Changes to a minibinder against a bacterial HNH domain-containing protein

The target was a bacterial HNH domain-containing protein.

Target sequence: MFASPEREAGMIGEYECELCERIVGEVTKHHLIPRTRHSNKKNKKEFDRTEVRTRLALFCRPCHKQVHAVLTEKQLERDYNTLDFLKEHEEIAKFIAWIKTKPAGTQVTVRTNKKKGR

Starting minibinder: QRLSGLSPAEIDAIFDREWEKFEREYNRLEAEQRRIAERTGDEEAFERFMNREWRRGFRRFMRAAEEKVAQ

Folding the sequences together gives this model.
């Protein structure tokens, strides 16, 4: 399935995307070095909130998509496992430069909202 | 070298227009592929396809916009 069947699509709130630095209303978790296993306790009890404190980065959805579209998981784990390395990648740097100029609404649109609601 | 003959506003308009083309195509493909994934249950194929189209589309957008600015 998608990485995890957790159904936690993203974290809603006011966050700074750690890749593009825009302030956005939703971020998703990116594991910079998630080689270790997750404890199954997350599904049972408390793990939910203490999500492994390994190196997590919070990315807005467009940035998260760009990272995974440009780099394989092996490359991410091996060569681009820090924010600094990610930002140095040519295609990611170009994306960051572009997305920084856009309003925070550049992402998966909640596509039905605009058609109604007058 | 800095005089491309375009104002900053004209450059922004070029990028916005090319971005809108990419976004429109991407959204159309996503809607189609989501329906396919719903029928087949193959969500990995959906992600793989959409990641590839995102990368291709973004590269095409950037190149087209940069090329038009350079004219």
């Amino acid at each position: 399935m998608f990485a995890s069947p957790e159904r936690e699509a993203g974290m809603i709130g006011e966050y700074e995307c750690e890749l593009c630095e825009r302030i956005v209303g939703e971020v998703t978790k990116h594991h910079l070095i998630p080689r270790t296993r997750h404890s199954n306790k997350k599904n049972k009890k408390e793990f939910d909130r203490t999500e492994v404190r390994t190196r997590l980065a919070l990315f807005c959805r467009p940035c998260h998509k760009q990272v995974h579209a440009v780099l394989t998981e092996k490359q991410l784990e091996r060569d681009y496992n820090t924010l600094d390395f990610l930002k140095e990648h040519e295609e990611i740097a170009k994306f960051i430069a572009w997305i920084k100029t856009k309003p925070a609404g550049t992402q998966v649109t909640v596509r039905t909202n605009k058609k109604k609601g007058r | 070298q800095r005089l491309s003959g375009l104002s900053p506003a004209e450059i922004d308009a070029i990028f916005d227009r090319e971005w809108e083309k990419f976004e429109r195509e991407y959204n159309r493909l996503e809607a189609e592929q989501r329906r396919i994934a719903e029928r087949t249950g193959d969500e990995e194929a959906f992600e793989r396809f959409m990641n590839r189209e995102w990368r291709r589309g973004f590269r095409r957008f950037m190149r087209a916009a940069e090329e038009k600015v350079a004219q």

All structures and binding outcomes here came from a model's predictions, and none was measured in an experiment.

Step 1. The first change was R55Q, in the binder's second helix. The model could not place the starting design on the target with confidence, so Arg55 had no known partners. Predicted binding was reduced. The variant's placement was also uncertain, leaving no contacts to explain the difference.

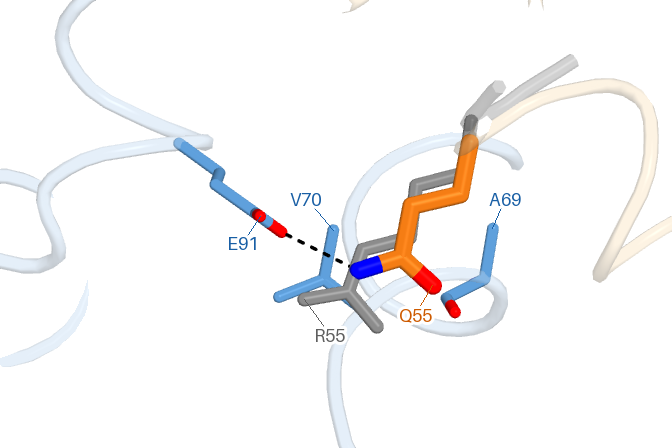
R55Q near target Ala69, Val70 and Glu91, with the old side chain in gray, the new one in orange and target residues in blue. Only one of the repeated predictions is pictured each time, with dashes for its possible hydrogen bonds; a bond that most other predictions lack is treated as absent in the text.

Step 2. R55Y put an aromatic ring at the same position of the starting design, where the arginine's contacts were unknown. This variant came out behind in the prediction. It had no dependable pose either, so the reason stayed open, and Arg55 was retained.

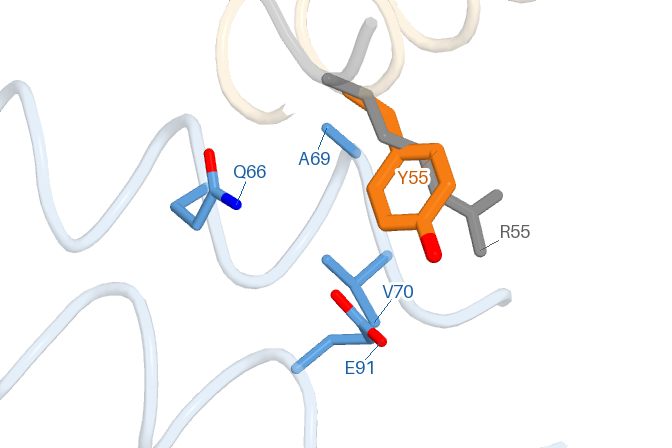
R55Y with target Gln66, Ala69, Val70 and Glu91.

Step 3. N51R lengthened and charged a side chain one turn earlier in the second helix, where Asn51 had no assignable contacts. Predicted binding was greatly improved, and this design became the running best. The binder now took up a defined position, with Arg51 lying against target His68 and Ala69. Arginine's long stem probably reached a helical surface that asparagine was too short to cover.

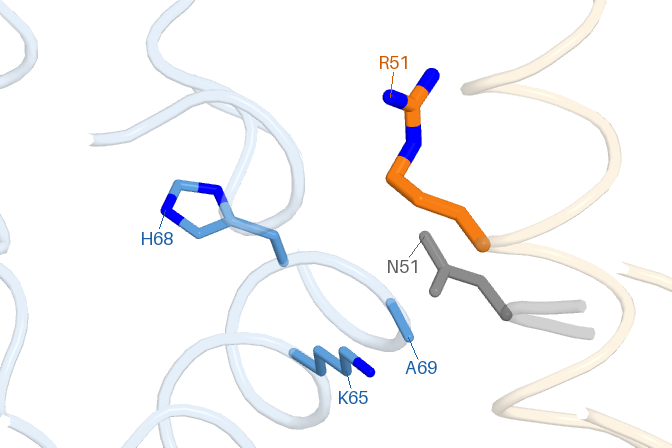
N51R with target Lys65, His68 and Ala69.

Step 4. F46Y/R55Y changed two second-helix residues of the running best. Phe46 had no consistent contact with the target, whereas Arg55 rested on target Ala69, Val70 and Glu91 and formed a salt bridge with that glutamate. The pair was predicted to be strongly deleterious. The model could no longer place the binder reliably. Tyrosine may have fitted poorly into the arginine's site, in keeping with step 2, but the effect of F46Y could not be separated out.

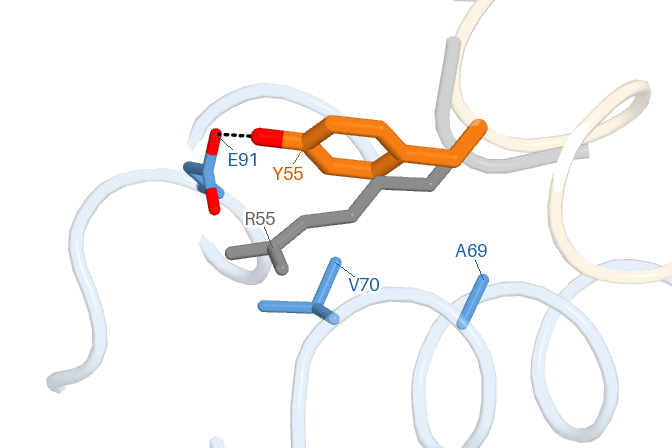
R55Y with target Ala69, Val70 and Glu91.

Step 5. F58H replaced a second-helix phenylalanine that sat against target Phe95 and Trp98. The variant was a much poorer predicted binder, and its pose became uncertain. Histidine is smaller and more polar than phenylalanine, and it likely made a poor partner for this hydrophobic, aromatic patch.

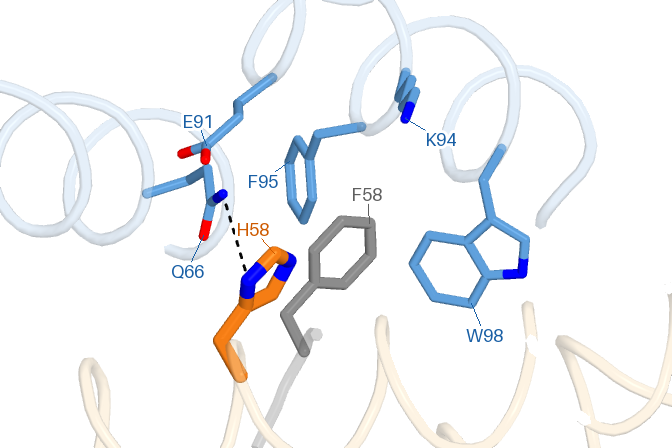
F58H with target Gln66, Glu91, Lys94, Phe95 and Trp98.

Step 6. E23L/E47D altered both helices. Glu23, in the first, touched target Val108, while Glu47, in the second, lay against target Ser4 and made a salt bridge with target Arg7. The variant was predicted to bind better, and both changes entered the running best. Leu23 made no lasting contact, and Asp47 only grazed target Ser4 and Glu6, so the contacts did not explain the gain. Removing a charge from beside a valine may have helped, but neither change was tested alone.

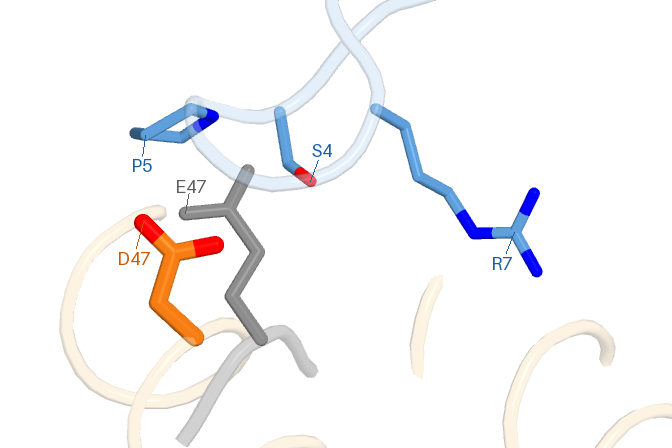
E47D with target Ser4, Pro5 and Arg7.

Step 7. F58M put a flexible hydrophobic chain in place of Phe58, which now contacted target Lys94, Phe95 and Trp98. Predicted binding was reduced. Of those partners Met58 kept only Phe95, and the binder moved. Its Glu66 gained a salt bridge with target Lys94, but its Asp47 came close to the like charge of target Glu6. Hydrophobicity alone seemed insufficient here without a broad, flat ring.

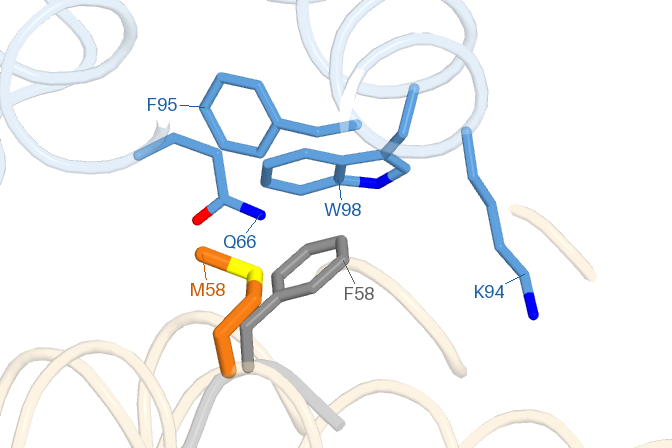
F58M with target Gln66, Lys94, Phe95 and Trp98.

Step 8. E43Q/F58H paired two changes in the second helix. Glu43 had no regular partner on the target, and Phe58 lay across target Lys94, Phe95 and Trp98. The variant fell far behind in the prediction, with no trustworthy pose. F58H alone had done similar damage in step 5 and was the likely cause, although the part played by E43Q was unknown.

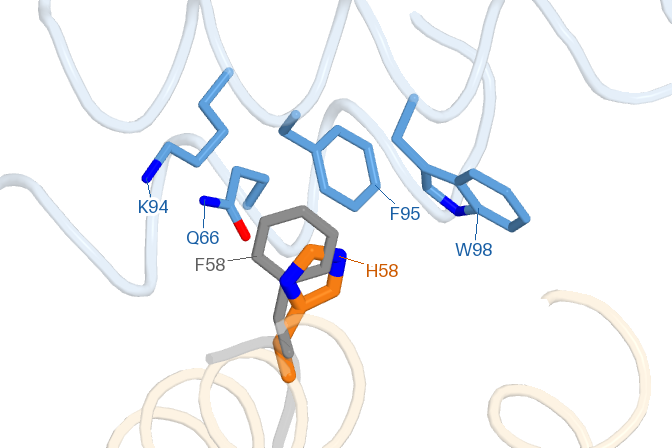
F58H, overlaid on the earlier design's pose, with target Gln66, Lys94, Phe95 and Trp98.

Step 9. F15I exchanged a first-helix ring that leaned on target Trp98 for a branched aliphatic side chain. This was predicted to be highly deleterious, and the binder lost its defined placement. Isoleucine is hydrophobic too, so the loss suggested that the reach or flat face of phenylalanine mattered against the tryptophan.

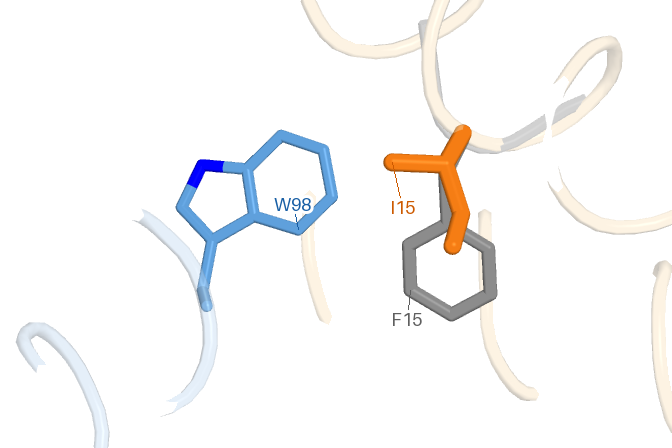
F15I, overlaid on the earlier design's pose, with target Trp98.

Step 10. W19Y substituted a smaller aromatic residue for the binder's Trp19, which also pressed against target Trp98 from the first helix. The design was predicted to bind much worse. Tyr19 still touched Trp98, but the pose shifted. Tryptophan's larger double ring probably filled this space and set the helix position in a way that tyrosine could not.

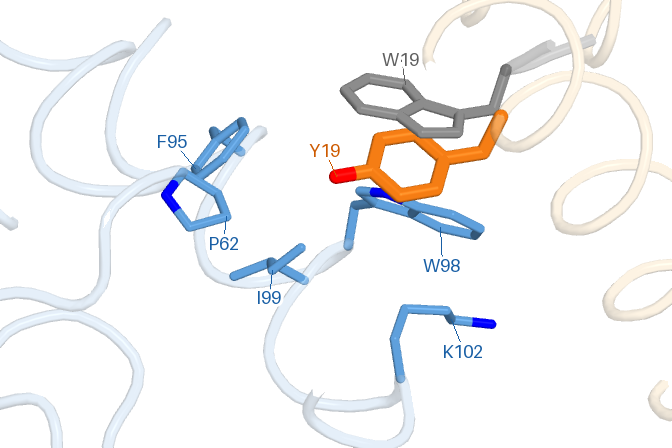
W19Y with target Pro62, Phe95, Trp98, Ile99 and Lys102.

Step 11. F61M changed another residue in contact with target Trp98, this one on the binder's second helix. The result was a poorer predicted binder. Met61 stayed against Trp98, though the binder settled differently. As at position 58, a flexible chain seemed to support the aromatic cluster less well than a rigid ring.

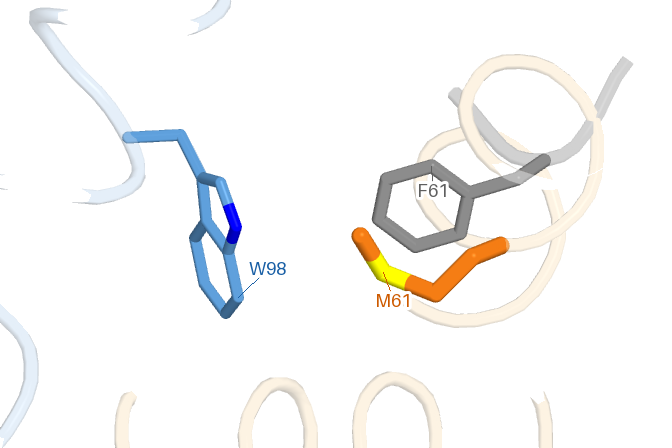
F61M with target Trp98.

Step 12. R34Y replaced an arginine late in the first helix that had no persistent contact with the target. The variant came out far ahead in the prediction and became the running best. Tyr34 lay against target Arg111, and the binder's Phe46 gained a contact with target Arg7. An aromatic face suits arginine's flat, positively charged end, and the change may also have relieved repulsion between the two proteins.

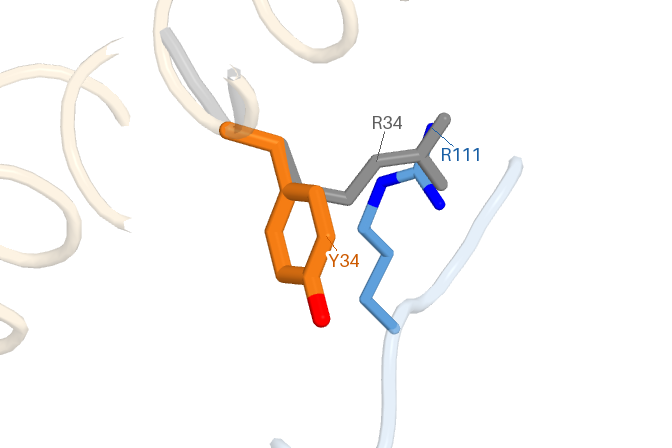
R34Y with target Arg111, the old binder superimposed on the new pose.

Step 13. E30V changed the residue one turn before the binder's Tyr34. Glu30 had rested against target Arg111 and formed a salt bridge with it. Predicted binding was reduced. Val30 found no stable partner, and the binder's Arg51 lost a hydrogen bond to target Ser4 and a salt bridge with target Glu6. A short, uncharged side chain apparently could not hold Arg111, and the disturbance seemed to spread across the interface.

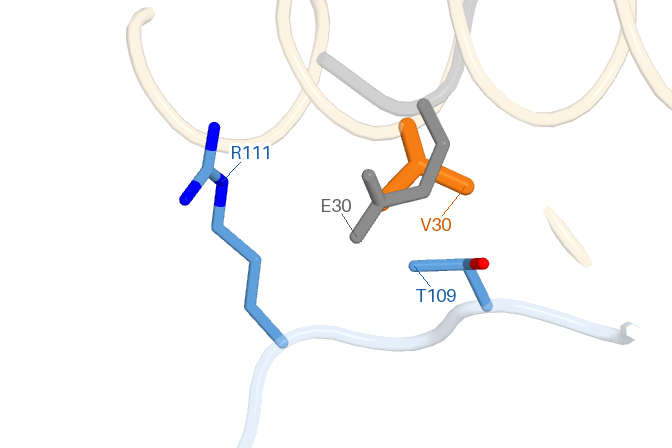
E30V with target Thr109 and Arg111.

Step 14. D12N removed a negative charge early in the first helix, where Asp12 did not regularly meet the target. The change was predicted to be roughly neutral and was not kept. Asn12 also stayed clear of the target, which probably explained why the charge mattered so little.

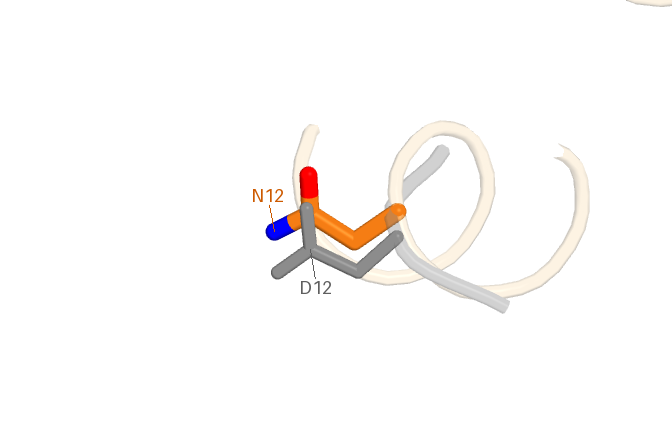
D12N, with no target residue near enough to be drawn.

Step 15. D16S replaced a first-helix aspartate that formed a salt bridge with target Lys102. Predicted binding was essentially unchanged, and the running best kept Asp16. Ser16 made a hydrogen bond to the same lysine, while the binder's Phe58 lost touch with target Lys94. A neutral polar partner appeared to serve Lys102 about as well as a charged one.

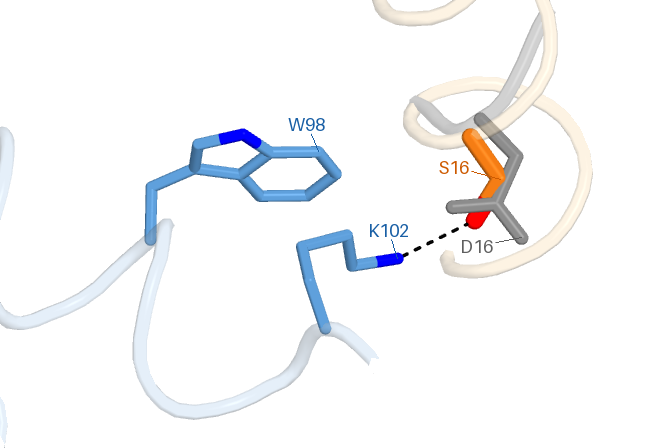
D16S with target Trp98 and Lys102.

Step 16. F15T put a small polar residue in place of the Phe15 ring that lay against target Trp98. The variant was predicted to bind worse. Thr15 still touched Trp98, but other contacts were rearranged. The binder's Glu30 gained a salt bridge with target Arg7, and its Ala37 and Glu43 reached target Phe2. Meanwhile its Asp47 lost packing against target Ser4, its Arg51 lost the hydrogen bond to that serine, and its Phe58 left target Lys94. Like isoleucine, threonine probably covered too little of the tryptophan. Its milder penalty came on a different running best, so the two could not be compared directly.

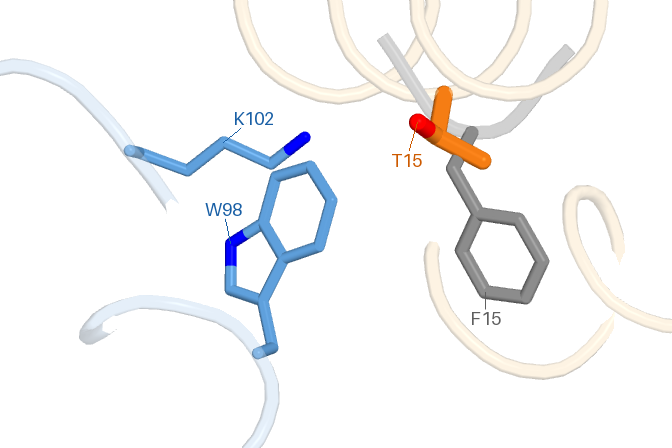
F15T with target Trp98 and Lys102.

Step 17. Y34D/F58Y changed an aromatic residue in each helix. Tyr34 had lain against target Arg111, and Phe58 against target Lys94, Phe95 and Trp98. Predicted binding was sharply reduced. Asp34 made no consistent contact despite a charge complementary to Arg111, and Tyr58 kept only Phe95. The binder's Asp47 lost packing against target Ser4 and neared the like charge of target Glu6, its Arg51 lost the hydrogen bond to Ser4, and its Arg55 parted from target Val70. Aspartate may have been too short, and the added hydroxyl may have been unwelcome in the hydrophobic patch, but the loss could not be divided between them.

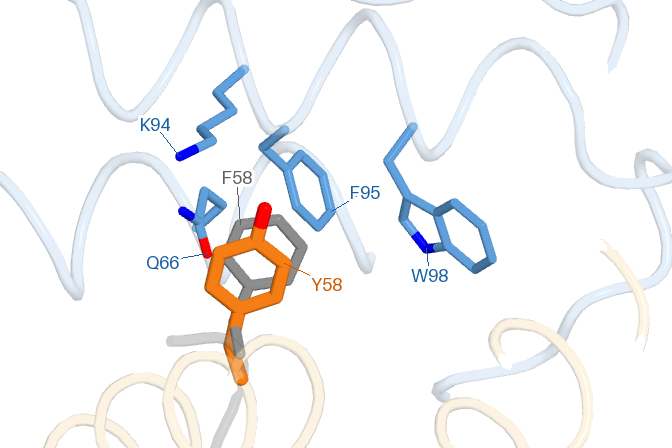
F58Y with target Gln66, Lys94, Phe95 and Trp98.

Step 18. R55H replaced the second-helix arginine that touched target Ala69 and Val70 and formed a salt bridge with target Glu91. The variant came out about level in the prediction and was not carried forward. His55 lay against all of these residues and made hydrogen bonds to Glu91 and the backbone of Ala69. Those bonds plausibly made up for the salt bridge. Glutamine and tyrosine can also donate hydrogen bonds, yet had fared worse in earlier designs, so the precise fit probably mattered as well.

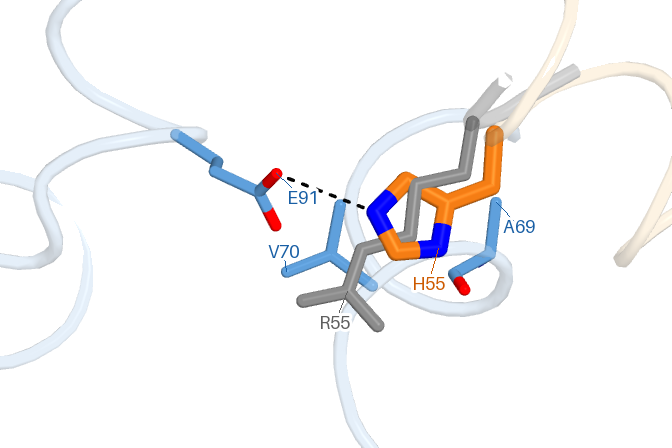
R55H with target Ala69, Val70 and Glu91.

The best design overall was the one from step 12, carrying E23L/R34Y/E47D/N51R. It was predicted to bind far better than the starting design, and its interface was modelled with confidence.

Final minibinder: QRLSGLSPAEIDAIFDREWEKFLREYNRLEAEQYRIAERTGDEEAFDRFMRREWRRGFRRFMRAAEEKVAQ

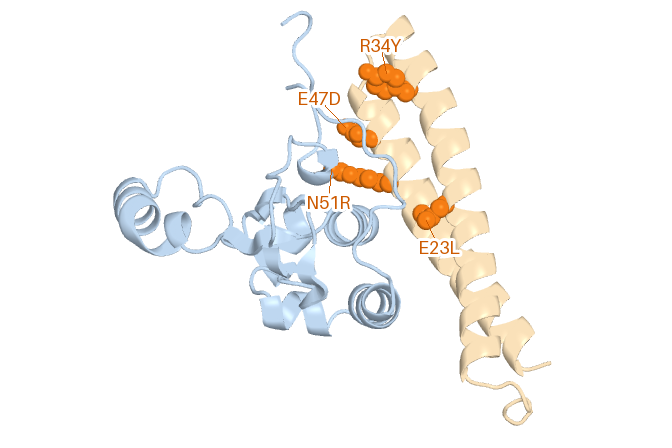
The final complex, with the target in pale blue, the binder in pale orange and side chains that differ from the start as orange spheres.

The predictions favored an aromatic core around target Trp98, made of the binder's Phe15, Trp19, Phe58 and Phe61. Trp19 also reached target Ile99, and Phe58 covered target Lys94 and Phe95. Every variant that altered one of these rings was a poorer predicted binder, whether the replacement was aliphatic, polar or another aromatic. Beside them, the binder's Trp54 spanned target Pro62, Lys65, Gln66, Ala69, Phe95 and Val108 and hydrogen-bonded to Gln66. It was never varied, nor were the binder's Tyr26, Asn27 and Arg59, which made polar contacts with target Lys65, Thr109 and Glu91 respectively.

Outside the core, the predictions favored arginine at binder position 51, lying on target His68 and Ala69 and reaching Ser4 and Glu6. For target Arg111 they favored tyrosine at position 34 together with glutamate at position 30. In the final model, the binder's Glu43, Phe46 and Asp47 gathered around target Arg7, though their individual contributions were not established, and neither was that of Leu23. There was more freedom at binder position 55, where arginine or histidine could engage target Glu91, at position 16, where aspartate or serine could meet target Lys102, and at position 12, away from the target. The predictions argued against shrinking the core rings or making them more polar, against valine at position 30, and against glutamine or tyrosine at position 55.